# Variants of a minibinder against pimeloyl-ACP methyl ester carboxylesterase

Target, pimeloyl-ACP methyl ester carboxylesterase: MAVFVLIHGGGSTAWDWHLVGPLLEASGHEVVAVDLPIEDAAAGLEDYTRAVTEAVGDAQHTIVVGHSLGGFTAPLVCEELHSDGLVYLSAMIPMPGETFGAWWTNTGHDRETIPDEPYFNLVPDDLAQEATERERDQQGAWMSGPWPGKHPDVPTLGILCRDDLFFPPRFMRRQVRDRLGTEPVEIPGGHYATLSNPDAVATALNDFARQISGSG

Starting minibinder, 67 residues: MKLDPDNEEDKKEAKDKFKDMFELSKLGWVPTNKAPDEFREIKKVYEKGELFDVSDEEYEEMVRAYR

Backbone model:
């Protein structure tokens, strides 16, 4: 059916997808999820993109999913693979030429209002603890540079999570509408709905894959 | 991360980690779930006067950023 290419967020790993991946496979899809080389100070978005595209290989009918900071990588991968679709899951949606720091200002996200512990609300404690133990040191040299991509000309879905404390629903609706020109799909869960509600995430992704294959 | 303020390699690690965290903060990076524990370890080195090449101004700026 489709090959889902799942891209983790900042400081994170492919482990984030370990509950969603099997659900997509049970629906007849293939899944590729790799660790981006975020700990390599010499690596930028082009190196992240290469790590993903090398893991995907010659696979066809790809749908790329970017979570959180992974929104800076996912559209680049989507362009390189000539993917069938792109998904922003609780994700940053950059504009051409925008830096990481400017993204906060340009989208109007007031990060001073982010509460303590904004990522793992509704995540079972043992999963939240393991996710924290798996965090990696994100290198940021690329963050000061202009985003080198553009919005791919493919079907694109924004997903917001209703209980997200890091990117609240009102902010995510605005970002998706302003930057994608579409209405987001809304699902229950916090910023890591991949851990707190993997069934809802997989359902939204499967629905999107059906829409893409049905429309032509 | 556990740091011994009396260990030379750990004092260097504290400085390097602080500098990395400080630069990411300036770029707009938001602290991760590990960051409070990491900053707590760096604070031990600072409070013993062993956090070299980090001014009191820089340290206090990071304390405010980790509220």
């Amino acid at each position: 059916m489709a090959v889902f290419v799942l891209i983790h967020g900042g400081g994170s790993t492919a482990w984030d997808w370990h509950l969603v991946g099997p659900l997509l496979e049970a629906s007849g899809h293939e899944v590729v999820a790799v660790d981006l080389p975020i700990e390599d100070a010499a690596a930028g978005l082009e190196d992240y993109t290469r790590a993903v595209t090398e893991a995907v290989g010659d696979a066809q009918h790809t749908i790329v999913v970017g979570h959180s900071l992974g929104g800076f990588t996912a559209p680049l991968v989507c362009e390189e693979l000539h993917s069938d679709g792109l998904v922003y899951l609780s994700a940053m949606i950059p504009m051409p030429g925008e830096t990481f720091g400017a993204w906060w200002t340009n989208t109007g996200h007031d990060r001073e209002t982010i509460p303590d512990e904004p990522y793992f609300n509704l995540v079972p404690d043992d999963l939240a603890q393991e996710a924290t133990e798996r965090e990696r040191d994100q290198q940021g040299a690329w963050m000061s540079g202009p985003w080198p991509g553009k919005h791919p000309d493919v079907p694109t879905l924004g997903i917001l999570c209703r209980d997200d404390l890091f990117f609240p629903p009102r902010f995510m609706r605005r970002q998706v509408r302003d930057r994608l020109g579409t209405e987001p799909v809304e699902i229950p869960g916090g910023h890591y709905a991949t851990l707190s509600n993997p069934d809802a995430v997989a359902t939204a992704l499967n629905d999107f894959a059906r829409q893409i294959s049905g429309s032509g | 991360m556990k740091l011994d303020p009396d260990n030379e390699e750990d004092k260097k690690e504290a400085k390097d980690k602080f500098k990395d965290m400080f630069e990411l903060s300036k770029l707009g990076w938001v602290p991760t779930n590990k960051a409070p524990d990491e900053f707590r370890e760096i604070k031990k080195v600072y409070e013993k006067g062993e956090l070299f090449d980090v001014s009191d101004e820089e340290y206090e700026e990071m304390v405010r950023a980790y509220r």

The site combines a largely nonpolar patch with an acidic edge. From the loop between binder helices 1 and 2, W29 nestles among target G10, L69, Q138 and M143, while V30 rests against target W104, R111, I114 and F166. The backbone of this loop hydrogen-bonds to target W104, R111 and Y119. At the acidic edge, binder T32, N33 and K34 engage target E135, and binder K17 forms a salt bridge with target D137.

All structures and binding changes described here are computational predictions, unconfirmed by measurement.

## 1. D6->E/W29->A

The double mutation D6->E/W29->A is predicted to impair binding, and the design cannot be placed reliably on the target. Binder D6 lies in a loop with no stable target contact, whereas W29 fills the space by target L69 and M143. Losing the indole ring is the likelier cause, although the pair does not separate the effects. The starting design remains the parent sequence.

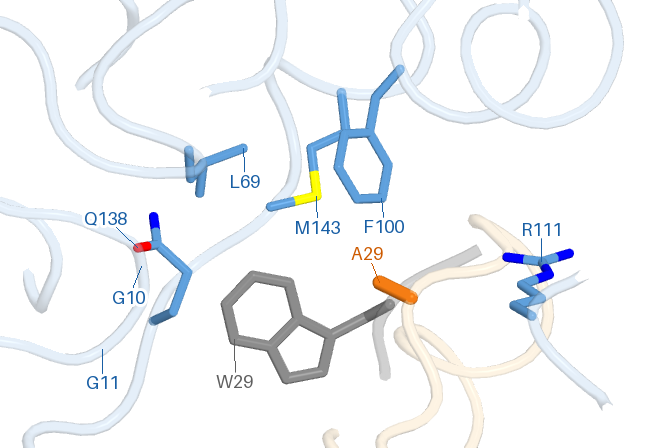
W29->A overlaid on the parent pose near target G10, L69, Q138 and M143, with the old side chain gray, the new one orange and target residues blue. Only one of the repeated predictions is pictured each time, with dashes for its possible hydrogen bonds; the text goes by what most predictions agree on, which may be fewer bonds.

## 2. A65->R

A65->R, in helix 3, is computed to be unfavorable. The alanine has no lasting contact with the target, and the arginine design yields no dependable pose, so contacts do not explain the result. The parent sequence is unchanged.

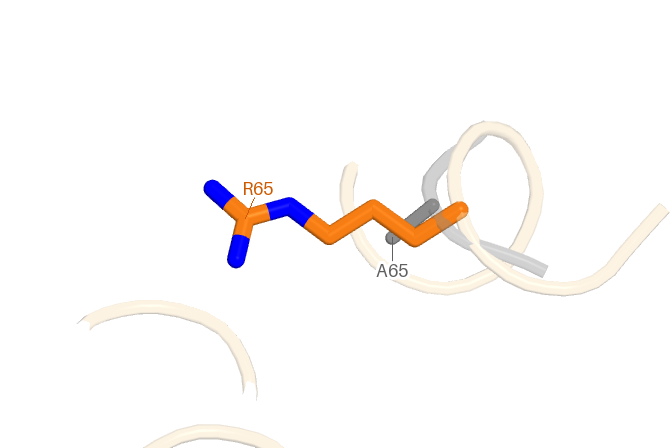
A65->R overlaid on the parent pose, with no target residue near enough to be drawn.

## 3. N33->Q

N33->Q, in helix 2, is predicted to improve binding. Glutamine keeps the amide, adds a methylene and still lies against target F120 and T132. Its backbone hydrogen bond to target E135 disappears, as does the bond from binder K34 to the backbone of target E133, while binder T32 gains packing against E135. The longer side chain may let this segment settle more comfortably. This design becomes the parent sequence.

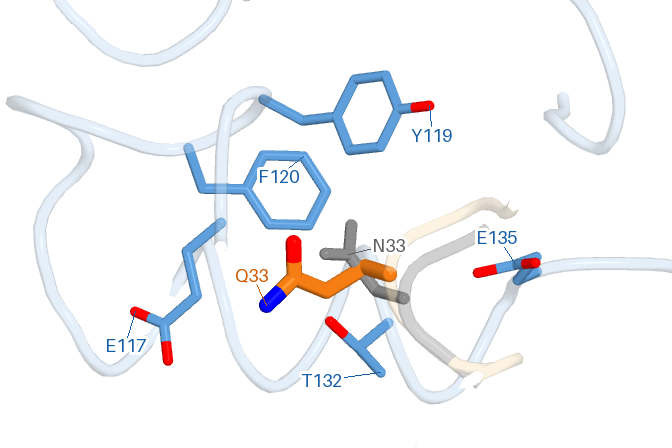
N33->Q with target E117, Y119, F120, T132 and E135.

## 4. L24->Y/L27->E

L24->Y/L27->E is predicted to be strongly deleterious, leaving no reliable pose. In helix 1 of the parent sequence, L27 sits against target G140, M143 and S144, and L24 only grazes target Q138, G140 and M143. Glutamate could bury an unpaired charge, and tyrosine could crowd the same surface; either may be responsible. Both leucines are retained.

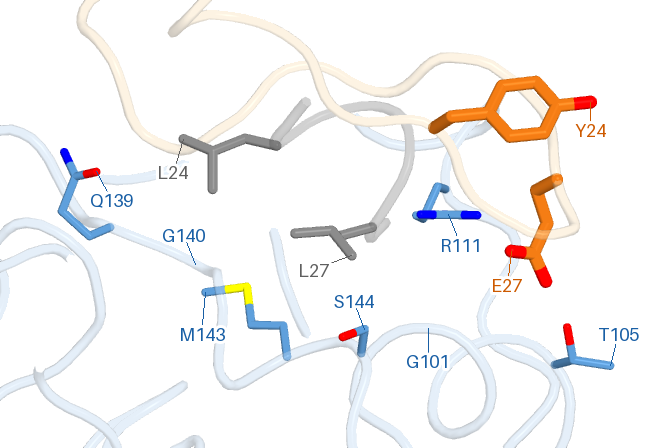
L24->Y/L27->E overlaid on the parent pose, with target residues including R111, G140, M143 and S144.

## 5. D37->L/A65->R

D37->L/A65->R is computed to be favorable. Position 37, in helix 2, makes no stable target contact as either residue. Binder R65 now forms a salt bridge with target E112, despite lying near the positive target R111. Binder R64 also pairs with E112, and binder R67 comes to rest on target D116.

Removing an acid and adding a base plausibly suits this acidic surface. However, A65->R alone is unfavorable in design 2, so any benefit from it may depend on binder L37 or Q33, and neither new mutation can take sole credit. Both are carried forward.

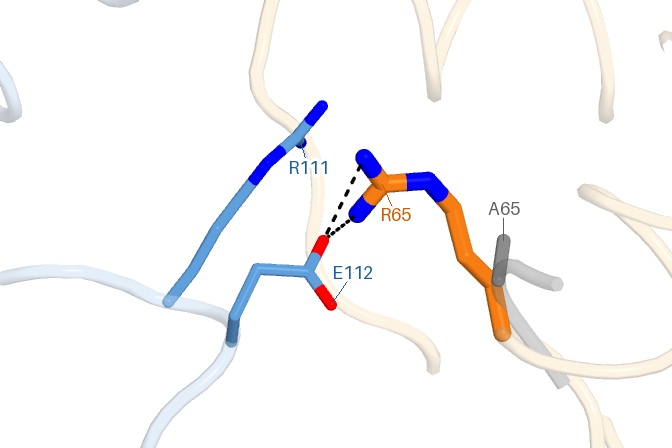
A65->R with target R111 and E112.

## 6. P36->K

P36->K, in helix 2, is predicted to be beneficial. Proline has no steady partner on the target, whereas lysine hydrogen-bonds to the backbone of target D116. Binder T32 regains the packing on target E135 that lapses in design 5, although binder R64 loses its salt bridge to target E112. The gain may reflect the new bond, a positive charge beside an acidic loop, or a more regular helix without proline. This design becomes the parent sequence.

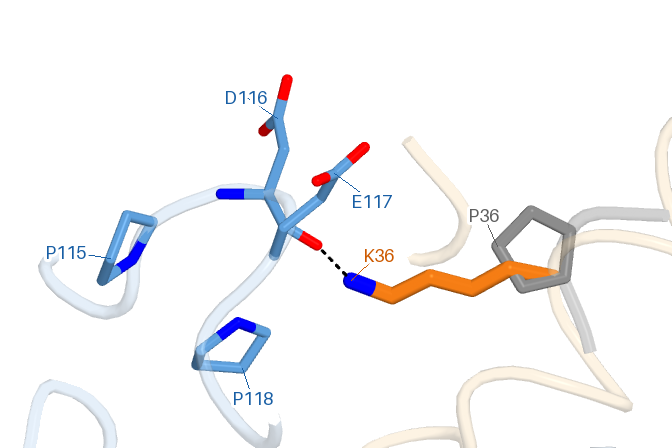
P36->K with target P115, D116, E117 and P118.

## 7. R67->L

At the binder's C-terminus, R67->L is predicted to impair binding. Arginine both lies against target D116 and forms a salt bridge with it, while leucine merely brushes it. The backbone bond from binder Q33 to target E135, present since design 5, is also lost. A hydrocarbon side chain is probably a poor partner for this carboxylate, and R67 stays.

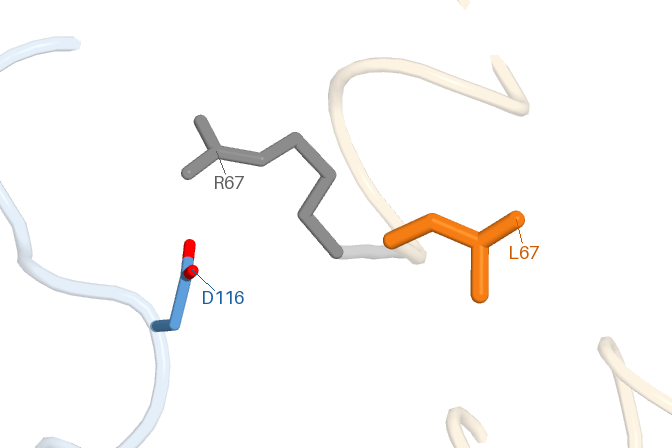
R67->L with target D116.

## 8. S25->D

S25->D, in helix 1, is predicted to be neutral. Aspartate preserves the backbone hydrogen bond to target R111 and adds a salt bridge to it, but binder L24 loses its packing against target M143. That loss, or the cost of desolvating the charges, may cancel the value of the ion pair. The parent sequence keeps S25.

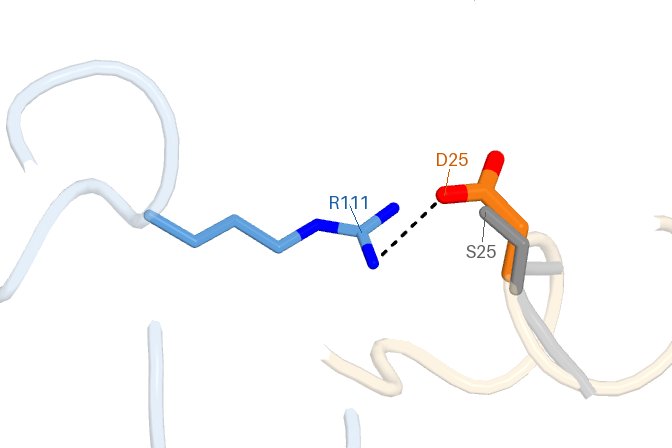
S25->D with target R111.

## 9. L37->F

L37->F is computed to be unfavorable. Leucine only skims target T132, and phenylalanine makes fuller contact with it, but binder Q33 loses its backbone bond to target E135. The bulky ring may shift helix 2 at a cost that outweighs the added packing. The mutation is not kept.

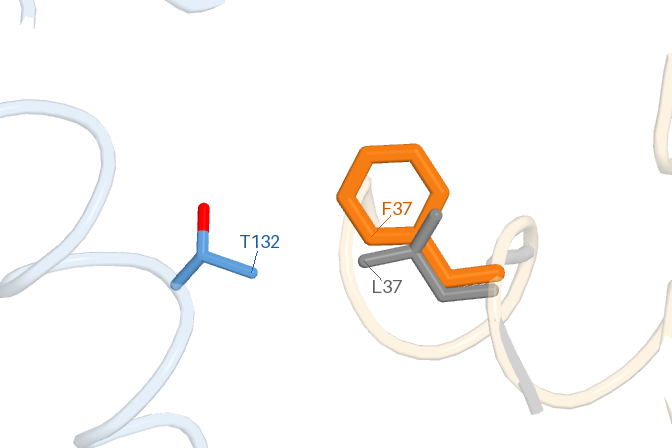
L37->F with target T132.

## 10. L27->A

L27->A is predicted to be deleterious. Alanine gives up the packing against target G140, M143 and S144 and instead makes a backbone-to-backbone hydrogen bond with target G101. Further away, binder W29 loses target L69, and binder Q33 loses target F120 and E135. These changes suggest that the leucine helps position the adjoining loop and helix. L27 is retained.

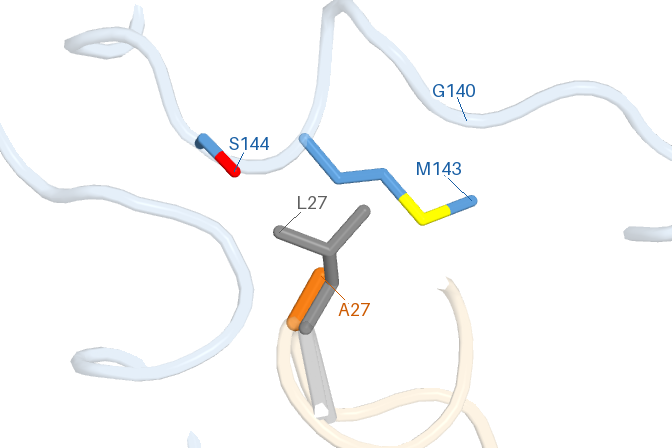
L27->A with target G140, M143 and S144.

## 11. W29->Y/K36->Y

W29->Y/K36->Y is predicted to impair binding severely. Binder Y29 keeps target Q138 and M143, reaches F100 and hydrogen-bonds to the G11 backbone, but lacks the tryptophan's contacts with target G10, L69 and R111. Binder Y36 loses the bond to target D116 and scarcely reaches E117. The packing of binder T32 on target E135 and the salt bridge from binder R65 to target E112 also vanish. Both mutations may contribute, and neither is carried forward.

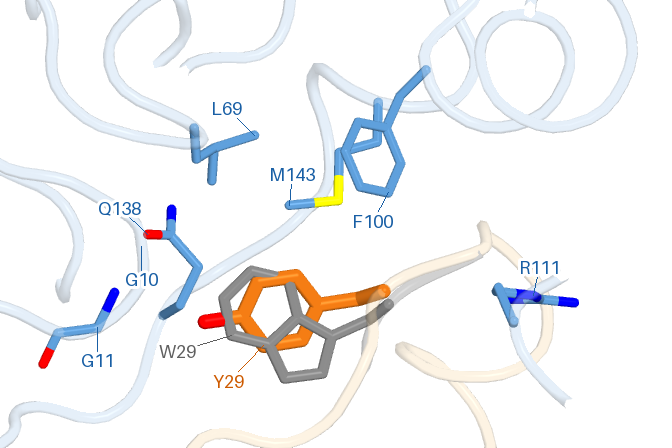
W29->Y among target G10, G11, L69, F100, R111, Q138 and M143.

## 12. K34->Y/R65->V

K34->Y/R65->V is computed to be unfavorable. In helix 2, Y34 still lies against target E135 and bonds to it through its own backbone, but the lysine's bond to the E135 backbone is gone, as is the bond from binder Q33. Binder V65 is short and uncharged and loses the salt bridge to target E112. Removing positive charges near target acids is a plausible cause, with the share of each unresolved. The parent sequence stands.

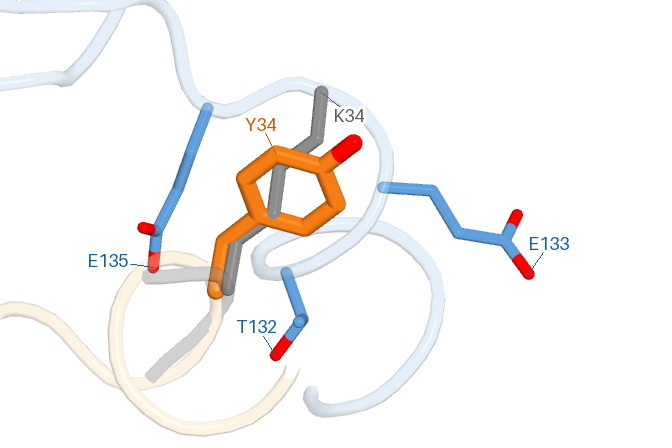
K34->Y with target T132, E133 and E135.

## 13. W29->L/V30->P

The loop mutations W29->L/V30->P are predicted to be deleterious. Binder L29 touches target F100, Q138 and M143 but misses G10 and L69. Binder P30 keeps target W104 and F166, and neither position still engages target R111. Contacts from binder L24 to target M143 and from binder R65 to target E112 are lost too. Leucine may underfill the pocket, or proline may distort the loop, and the design is set aside.

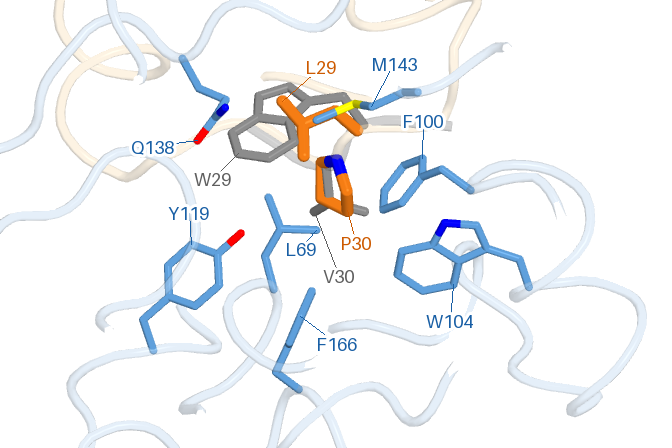
W29->L/V30->P with target L69, F100, W104, Y119, Q138, M143 and F166.

## 14. T32->E

T32->E, in the same loop, is predicted to impair binding. Threonine hydrogen-bonds to target E135. Glutamate lies against target Y119 and E135 but replaces that bond with a close approach of negative charges, which probably repel. Binder W29 also loses target L69, and binder Q33 loses target F120. T32 is kept.

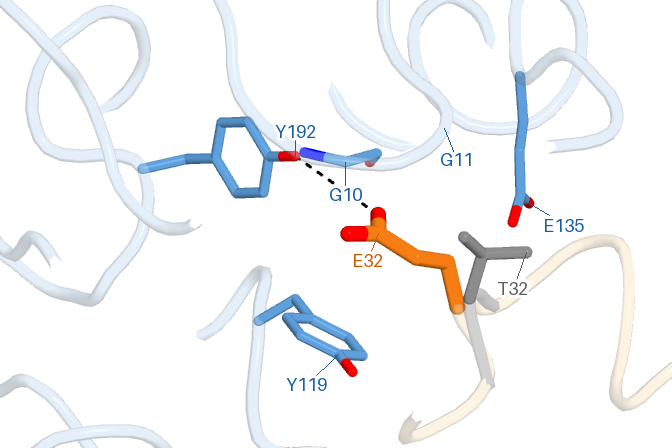
T32->E with target G10, G11, Y119, E135 and Y192.

## 15. K36->A/E38->M

K36->A/E38->M, both in helix 2, is computed to be highly unfavorable. Alanine loses the bond to the backbone of target D116, while methionine removes a like charge near target D137 and makes no stable contact. Binder R65 loses target E112, although binder W29 gains target F100 and binder K34 regains the backbone of target E133. Design 6 points to the missing lysine as a likely factor, but a cost from E38->M cannot be excluded. Neither mutation is kept.

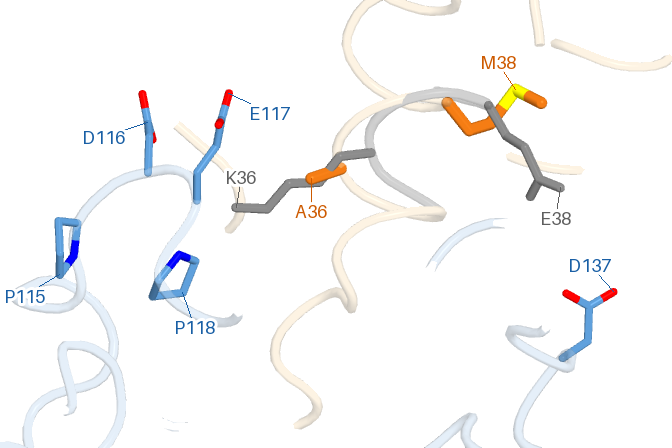
K36->A/E38->M with target P115, D116, E117, P118 and D137.

## 16. W29->D

W29->D is predicted to be strongly deleterious. Aspartate makes only glancing contact with target F100, R111 and M143, losing the tryptophan's packing and its backbone bond to R111. This single mutation isolates position 29, where a small, charged side chain probably leaves the largely nonpolar pocket unfilled. The parent sequence keeps W29.

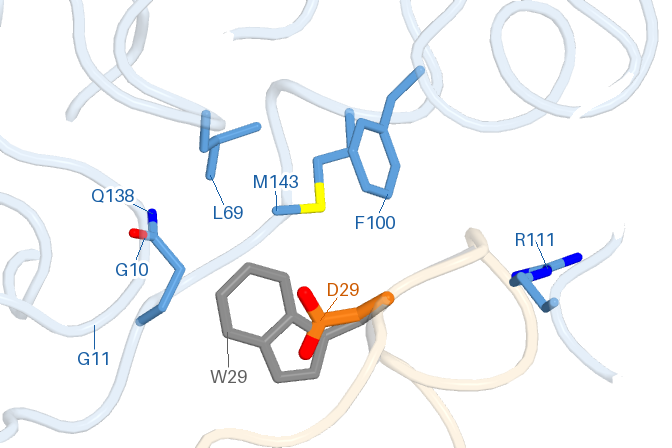
W29->D among target G10, G11, L69, F100, R111, Q138 and M143.

## Final design and target preferences

Design 6 ranks best overall. It carries N33->Q/P36->K/D37->L/A65->R, has a confidently modelled interface and is predicted to bind far better than the starting design.

Final sequence: MKLDPDNEEDKKEAKDKFKDMFELSKLGWVPTQKAKLEFREIKKVYEKGELFDVSDEEYEEMVRRYR

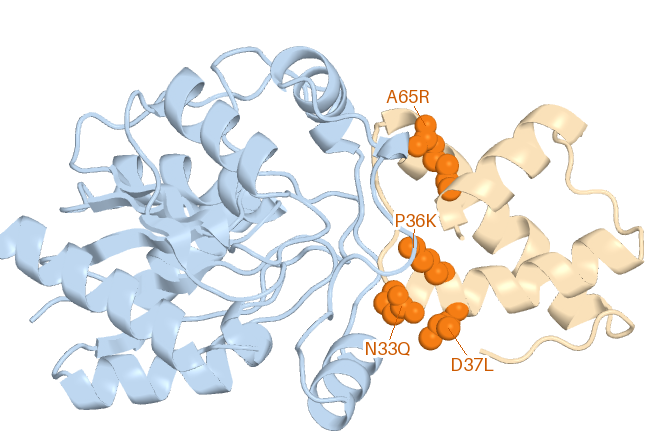
The final complex, with the target pale blue, the binder pale orange and side chains that differ from the start as orange spheres.

The predictions favor a nonpolar core built on binder W29, which spans target G10, L69, Q138 and M143. Every design replacing it fares worse, although only aspartate is tested alone. Beside it, binder position 27 favors leucine over alanine, V30 covers target W104 and F166, and the loop backbone bonds to target W104, R111 and Y119.

Around this core, the predictions favor hydrogen-bond donors and positive charges facing the target's acids. Binder T32 and K34 meet target E135, K36 and R67 meet target D116, and K17 meets target D137. Binder R65 pairs with target E112, but its value appears to depend on context. Glutamine is preferred to asparagine at binder position 33, against target F120 and T132.

The predictions disfavor small or acidic residues at binder positions 27 and 29, an acid at 32, phenylalanine in place of leucine at 37, and removal of the bases at 36 and 67. An added contact, as at position 25 or 37, need not improve predicted binding when an existing one is lost.